Tuning a helical minibinder against the UPF0235 protein ENW23_15990

The surface that the binder covered was mostly helical. It comprised a largely hydrophobic helix near the target's N terminus, the end of a helix near its C terminus, and neighboring loops. The target was the UPF0235 protein ENW23_15990 from Verrucomicrobiota, possibly one domain of it, and the binder had 65 residues in two helices joined by a loop.

Target sequence: MARVDGRRTFLERSFQTIATMNPAWLNPSSDFVTISIKVQPRAAQNAVRDTGGPELHVRLTAPPVDNEANVELVRFFAKLLDCPRNSIQIRRGHSSRHKVVEIRGLTPDLIVNRLLANKD

Starting binder: DESAEEREARLRAAFRRRFKANYPQYRRIVEEEAEEAGEEIDDEMMEEIMIELYKYLLEMALAAQ

In silico complex, binder last:
């Protein structure tokens, strides 16, 4: 393989790696995508914030009562993602602030763009 | 209803927040690739690289809309 100028090559590899990588909180599977989230209930408004860590932070207005926060989460994500509510289900953490959410029918890039386009 | 200009401004603001949140990981990737290539990067060069990365990723994000 021919040698390439190290400076241009490493920049191109860096940019390509970064442009194609998934966030730490997003894991694609064969049939769906899962995202790891941390819920903050009783917030003033629903919001999503990427902290750069292993969990996407989600603020919800609902109280921390099992079913109410989960229903609001699914409704909120469906609205942000512009997808049916039945494409979204909570896979783990029904009674925990730390949840794993399953999303069907959307690509990783679309999920990231739509979830993170919200206003602070 | 949101105008095209308002939508673009919102998308740019969201991208800026995402870039800031992920900056340490992006920096680490650049450092690792430079080390593999035998290139030394000082702080000034890293800042220039991060400016170019910002422009590159922003253009891709806006084009995907």
């Amino acid at each position: 393989m021919a040698r390439v100028d190290g400076r241009r090559t490493f920049l191109e590899r860096s940019f390509q790696t970064i442009a194609t990588m998934n966030p730490a909180w997003l894991n694609p599977s064969s049939d769906f995508v899962t995202i790891s989230i941390k819920v903050q209930p009783r917030a003033a408004q629903n919001a999503v914030r990427d902290t750069g860590g292993p969990e996407l932070h989600v603020r919800l207005t609902a109280p921390p009562v099992d079913n109410e926060a989960n229903v609001e989460l699914v409704r909120f994500f469906a609205k942000l993602l512009d997808c049916p509510r039945n494409s979204i289900q909570i896979r783990r953490g029904h009674s925990s602030r730390h949840k794993v959410v399953e999303i069907r029918g959307l690509t990783p890039d679309l999920i990231v763009n739509r979830l993170l386009a919200n206003k602070d | 209803d949101e105008s095209a200009e308002e939508r673009e401004a919102r998308l740019r603001a969201a991208f800026r927040r995402r870039f800031k949140a992920n900056y340490p990981q992006y920096r680490r990737i650049v450092e690792e690739e430079a080390e593999e290539a035998g290139e030394e990067i000082d702080d000034e060069m890293m800042e220039e690289i991060m400016i170019e990365l910002y422009k590159y990723l922003l253009e891709m994000a806006l084009a995907a809309q």

All structures and binding effects described here were computed, and none has been checked by experiment. Each trial mutated the incumbent, the best design up to that point, and was compared with it. Mutations always refer to the binder.

Trial 1. N22R+E52G was predicted to weaken binding, so the starting design remained the incumbent. On the binder's first helix, R22 turned a hydrogen bond with target D50 into a salt bridge and leaned on target P23. On the second helix, glycine gave up most of E52's packing against target F15, and binder I49 lost that ring too. Glycine also tends to destabilize helices, making it a plausible but unproven culprit.

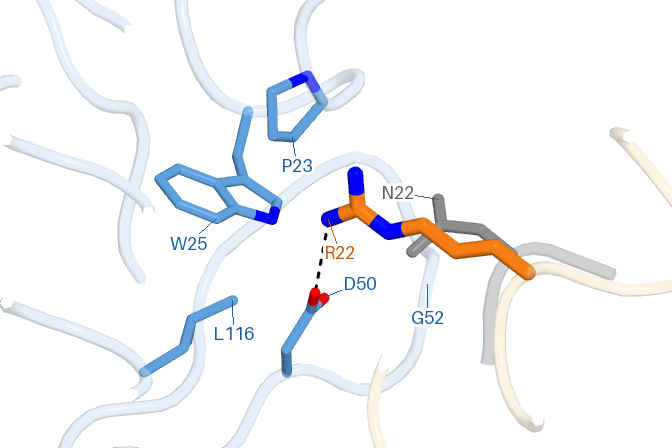
N22R near target P23 and D50, with the old side chain in gray, the new one in orange and target residues in blue. Dashes in these pictures mark polar contacts in a single prediction; some don't hold up in repeat predictions, and the text doesn't count them.

Trial 2. With E33N+A61F the modelled interface improved, and both mutations were carried forward. N33, on the first helix, kept its contact with target F10 and hydrogen-bonded to target S14 and R13, while binder E36 took over the salt bridge to R13. Late in the second helix, F61 reached target A117, where alanine had made no lasting contact. Either the polar rearrangement or the added hydrophobic packing could have accounted for the gain.

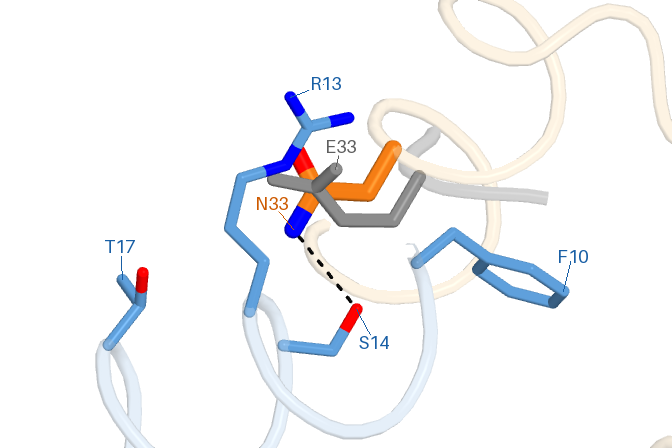
E33N with target F10, R13 and S14.

Trial 3. Y26V+I29V was predicted to be severely damaging and was discarded. In the incumbent, both first-helix side chains rested on target I18 and M21, with I29 also touching target S14. The mutant could not be placed on the target with confidence, so its contacts are unknown. Valine is shorter than either residue and less suited to a helix, which suggests that the pair undermined an important hydrophobic patch.

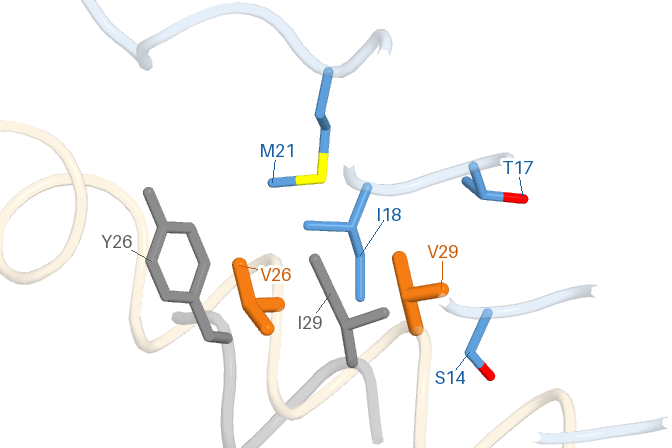
Y26V+I29V near target S14, I18 and M21.

Trial 4. Predicted binding was sharply reduced by R10N+A34L, and neither mutation was kept. N10 still touched target K119 but lacked the arginine's hydrogen bond to the backbone of target A117. L34 met target F10, as alanine had. Binder E39 also lost F10, and binder N22 and E36 lost their polar links to the target. Leucine may have crowded the site, or asparagine may have been too short.

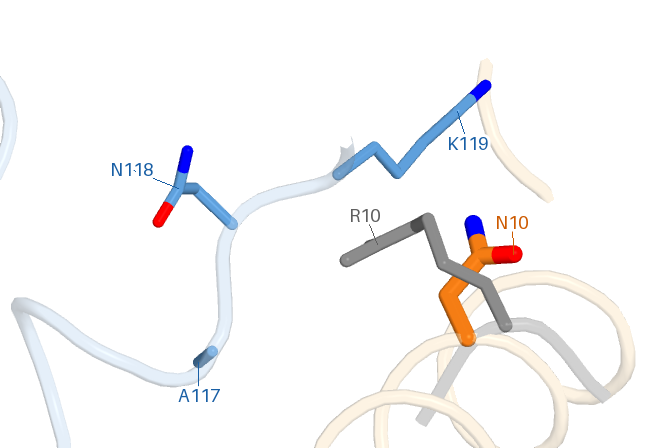
R10N beside target A117 and K119.

Trial 5. I29F alone was predicted to be harmful, leaving the incumbent in place. The ring kept target S14 and I18 and added T17, but it lost target M21, as did the neighboring binder Y26. Binder E36's salt bridge with target R13 also disappeared. In this background, the larger side chain seems to have disturbed the fit around the methionine.

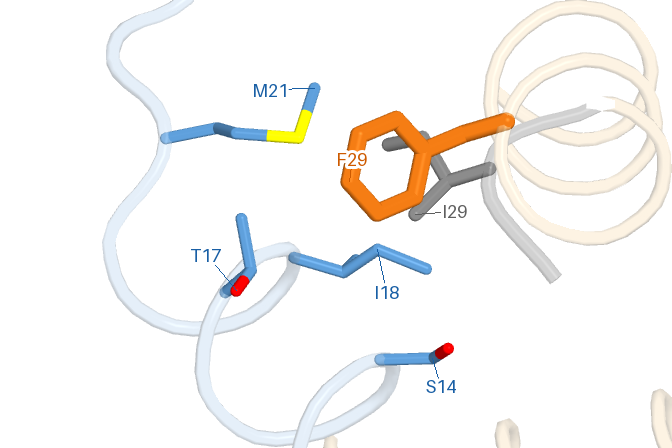
I29F among target S14, T17, I18 and M21.

Trial 6. The modelled interface deteriorated badly with A14M+R17K, which was dropped. M14, on the first helix, pressed on target A117, which alanine had only grazed, and neither residue at position 17 held a steady contact. The hydrogen bonds from binder R10 to target A117 and from binder N22 to target D50 were lost. Methionine may have shifted the helix, although the pairing leaves the cause unsettled.

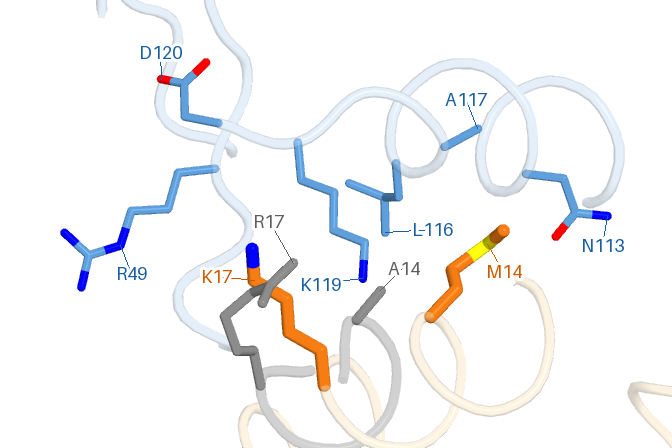
A14M+R17K near target L116, A117 and D120.

Trial 7. R18Y+M45R was predicted to strengthen binding and became the incumbent. Y18, on the first helix, kept the arginine's packing on target L116 and extended it to target D50, a sensible role for a broad ring with a polar tip. R45, early in the second helix, lay against target R7, which methionine had hardly touched. That brought like charges together, so tyrosine looks the likelier contributor.

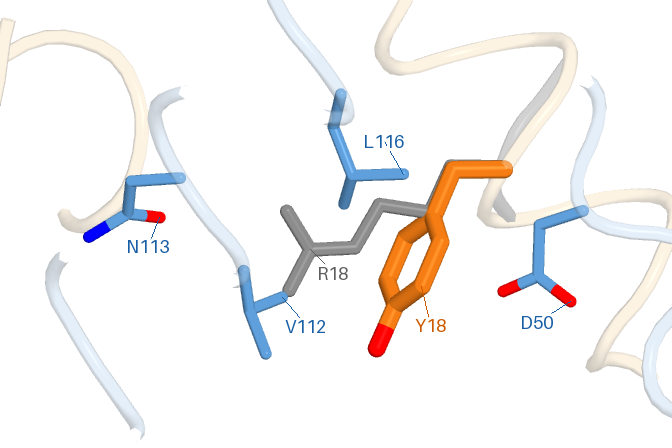
R18Y with target D50 and L116.

Trial 8. Y18R+A21N was predicted to be damaging and was not retained. The restored arginine touched target L116 but no longer D50. N21 kept alanine's contact with target T51 and added a hydrogen bond to the D50 backbone, yet the design still fell behind. This fits a preference for tyrosine at position 18, though a cost from N21 cannot be excluded.

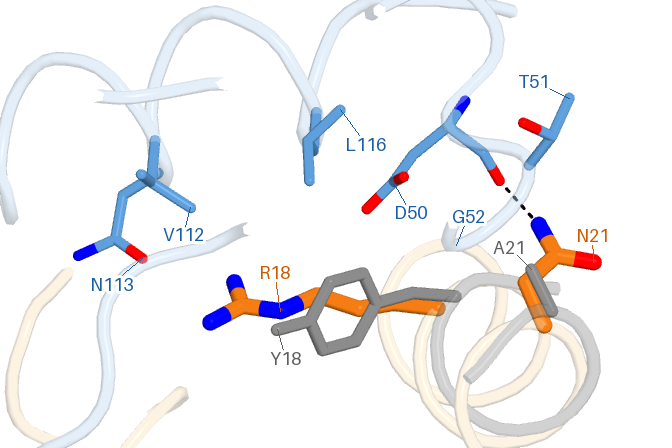
Y18R+A21N near target D50, T51 and L116.

Trial 9. F61A greatly reduced predicted binding, so phenylalanine stayed. Alanine could not maintain the ring's contact with target A117, and no other contact changed appreciably. This single reversion isolated one of the mutations from trial 2. It showed that F61 mattered in the model, probably by covering nonpolar surface on the target's C-terminal helix.

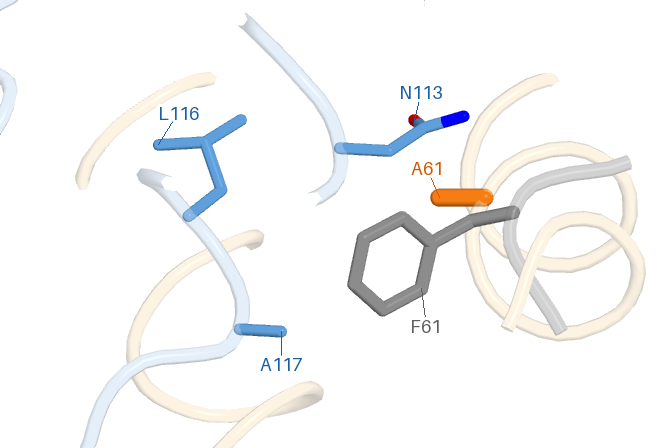
F61A opposite target N113, L116 and A117.

Trial 10. N33F+R45E left predicted binding essentially unchanged, and the incumbent stood. F33 gave up the hydrogen bond to target S14 but spread across target F10, R13, S14 and T17. E45 replaced the like-charge encounter with a salt bridge to target R7. Both changes look reasonable chemically, so either their effects offset each other or neither position was very demanding.

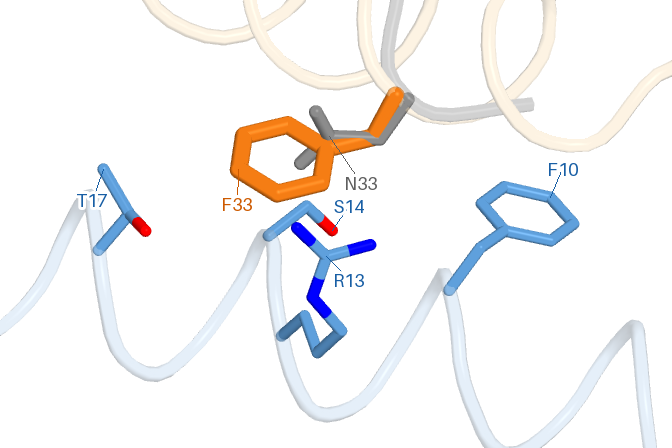
N33F with target F10, R13, S14 and T17.

Trial 11. N22R, now on its own, was predicted to be helpful and was carried forward. Asparagine had been only brushing target D50 and G52, whereas the longer, positive arginine formed a salt bridge with D50. Binder F61 also shifted from target A117 to L116. The result points to E52G as the problem in trial 1, although the rest of the binder had changed since then.

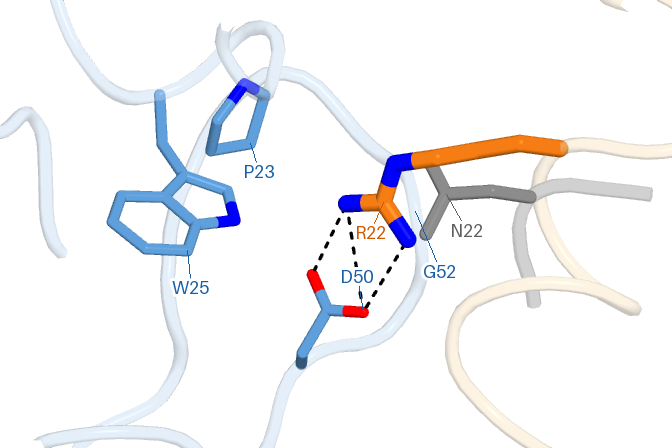
N22R near target D50 and G52.

Trial 12. Q25F was predicted to weaken binding greatly and was rejected. Glutamine, on the first helix, had rested on target M21, but the ring went to target G52 instead. Farther away, binder R10 and L11 both lost target A117, and binder E2 lost target K119. The rigid ring apparently fitted poorly between the target's loops and may have displaced the helix.

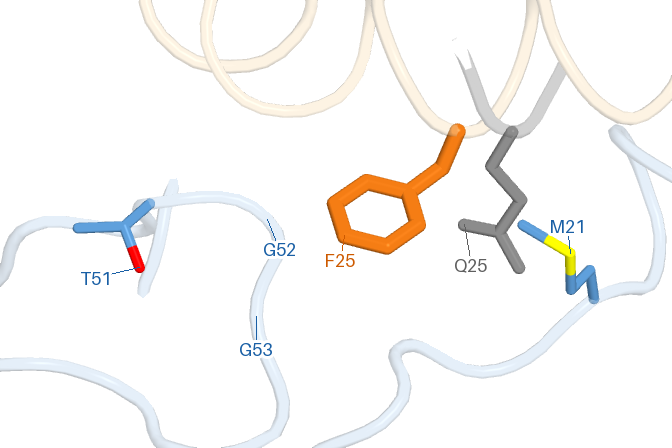
Q25F near target M21 and G52.

Trial 13. N33L was predicted to be tolerated but brought no gain, so asparagine stayed. Leucine packed on target R13 and S14, giving up target F10 and the hydrogen bond to S14, while binder E36 regained its salt bridge with R13. Together with trial 10, this suggests that position 33 could trade hydrogen bonding for packing.

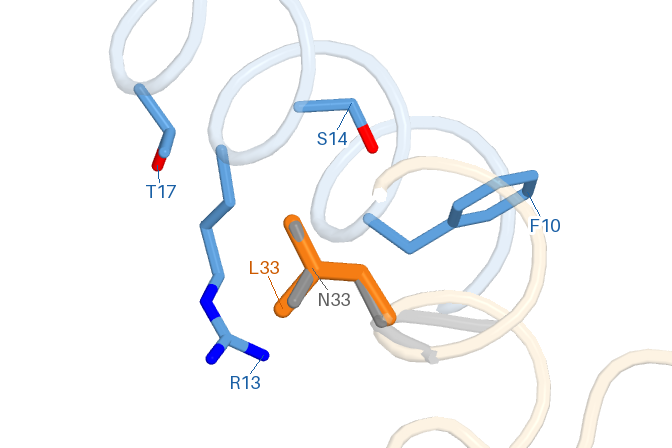
N33L with target F10, R13 and S14.

Trial 14. With I41K+L57Q the modelled interface deteriorated, and the pair was set aside. I41, in the binder's loop, had packed on target F10, whereas lysine found no stable partner. On the second helix, Q57 scarcely reached target I18 and A19, which leucine had covered, and binder M60 lost A19 too. Both mutations put polar groups against nonpolar surface, so either could have been costly.

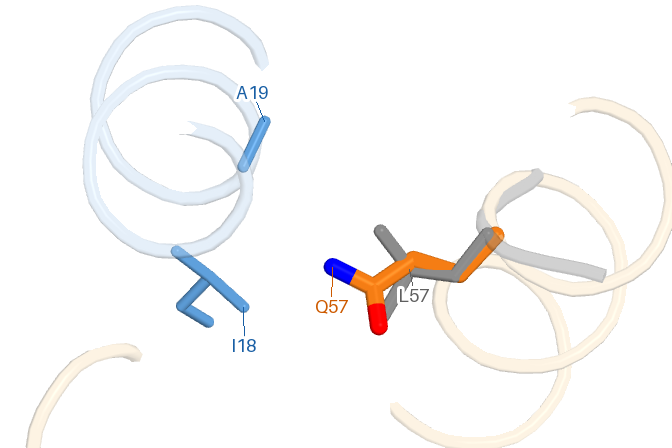
L57Q facing target I18 and A19.

Trial 15. I29F+A37H was predicted to be harmless, though not enough to displace the incumbent. This time F29 kept target I18 and M21 while adding S14 and T17, and H37 touched target F10 as alanine had. Keeping M21 may explain the contrast with trial 5, although binder Q25 lost that contact. Whether H37 or the intervening mutations accommodated the ring is unknown.

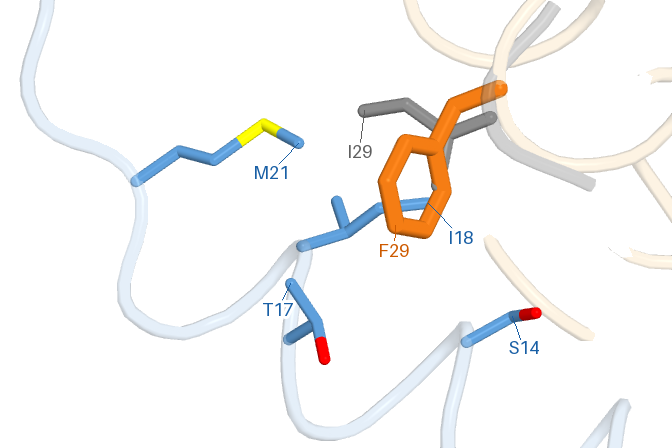
I29F with target S14, T17, I18 and M21.

Trial 16. Predicted binding was about the same with E2Y+Q25L, which was not adopted. Near the binder's N terminus, Y2 dropped glutamate's contact with target K119. L25 stayed on target M21, unlike the phenylalanine of trial 12, suggesting that shape mattered more than polarity there. Binder R10 lost its hydrogen bond to target A117, so that bond was apparently not indispensable.

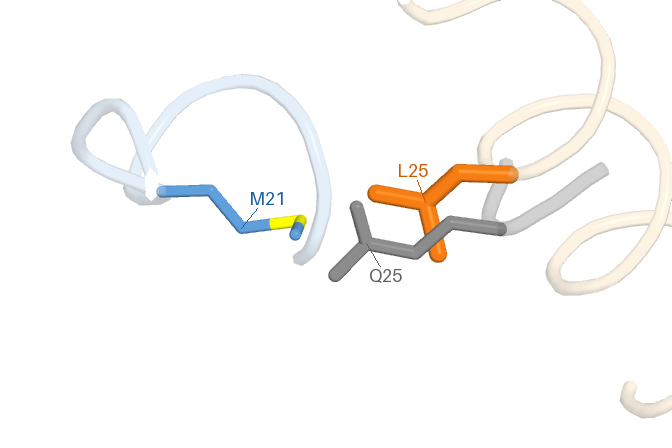
Q25L beside target M21.

Trial 17. A14I+A64M was predicted to be neutral, and the incumbent was kept. I14 packed on target L116, and M64, at the end of the second helix, reached target D109 and N113, where the alanines had made only glancing contacts. Binder F61 lost L116, however, so the new packing may merely have replaced the old. Extra bulk at position 14 was evidently not always harmful in the model.

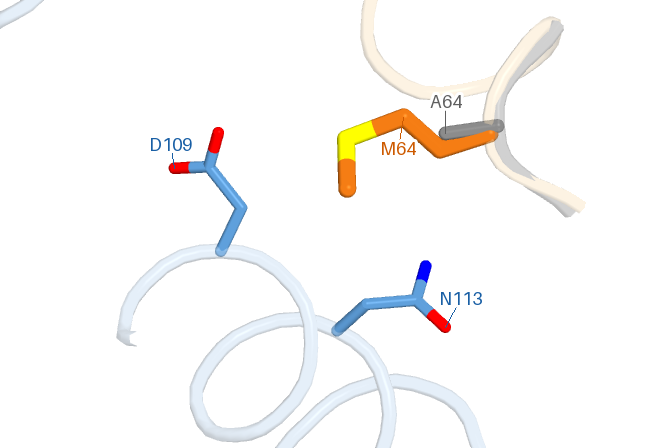
A64M near target D109 and N113.

Trial 18. E2R+E39Y made no real difference to predicted binding and was not carried forward. R2 lost the contact with target K119. In the binder's loop, Y39 exchanged a salt bridge with target R7 for hydrogen bonds to the backbone of target G6 and R7, while still packing on R7 and F10. One polar attachment seems to have substituted for another.

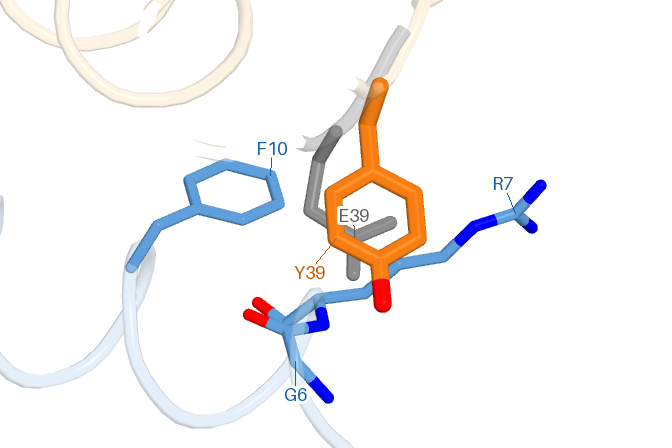
E39Y with target G6, R7 and F10.

Trial 19. R22Q+A64E was predicted to be very harmful, and the incumbent remained. Q22 could offer target D50 a hydrogen bond but no salt bridge, while E64 gained a hydrogen bond to target N113. Losing the charge pair fits the lesson of trial 11. E64 may also have contributed, since a negative charge is unfavorable at a helix's C-terminal end.

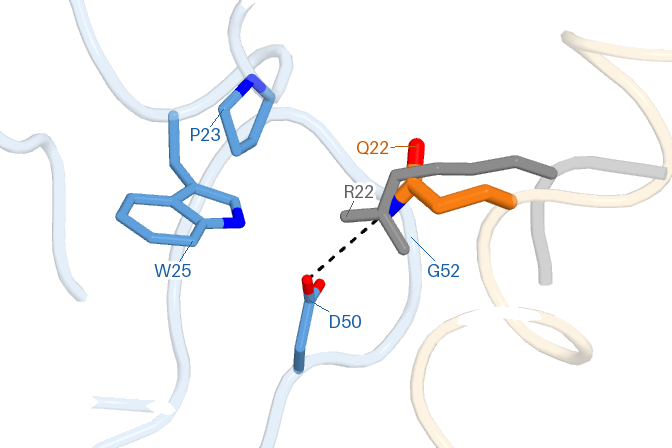
R22Q near target P23, D50 and G52.

The best design overall came from trial 11. It carried R18Y+N22R+E33N+M45R+A61F and had a confidently modelled interface, with predicted binding far better than at the start.

Final binder: DESAEEREARLRAAFRRYFKARYPQYRRIVEENAEEAGEEIDDERMEEIMIELYKYLLEMFLAAQ

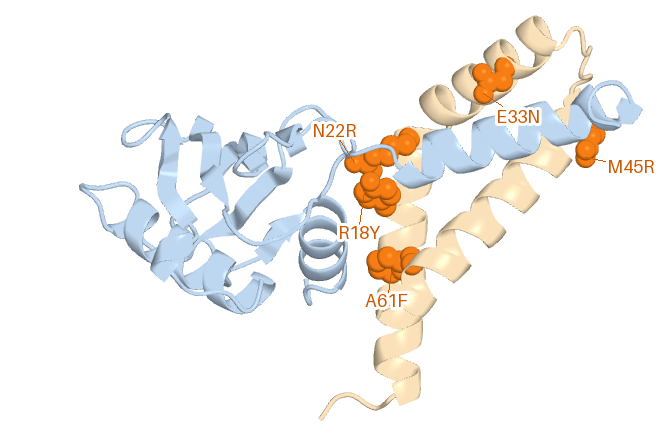
The final complex, with the target in pale blue, the binder in pale orange and the side chains that differ from the start as orange spheres.

The predictions favor a binder that covers the target's hydrophobic helix from F10 to A19, along with M21 just beyond it. Binder Y26, I29, I41, L53, Y56, L57 and M60 supplied much of that cover, and the results argue for keeping sizeable nonpolar side chains there. The best-isolated preferences were phenylalanine at binder position 61, against target L116 and A117, and arginine at 22, paired with target D50. Tyrosine at 18, spanning target D50 and L116, had support only from paired trials.

Binder position 33 accepted polar or hydrophobic side chains, and 2, 39 and 45 appeared permissive. The predictions most clearly disfavor alanine at 61 and phenylalanine at 25, where glutamine or leucine could stay on target M21, while a ring at 29 depended on its surroundings. Paired trials also caution against shrinking 26 and 29, making 41 and 57 polar, placing glycine at 52, and combining N10 with L34, M14 with K17, or Q22 with E64. Added contacts alone were a poor guide to predicted binding, since several designs gained them and fared no better.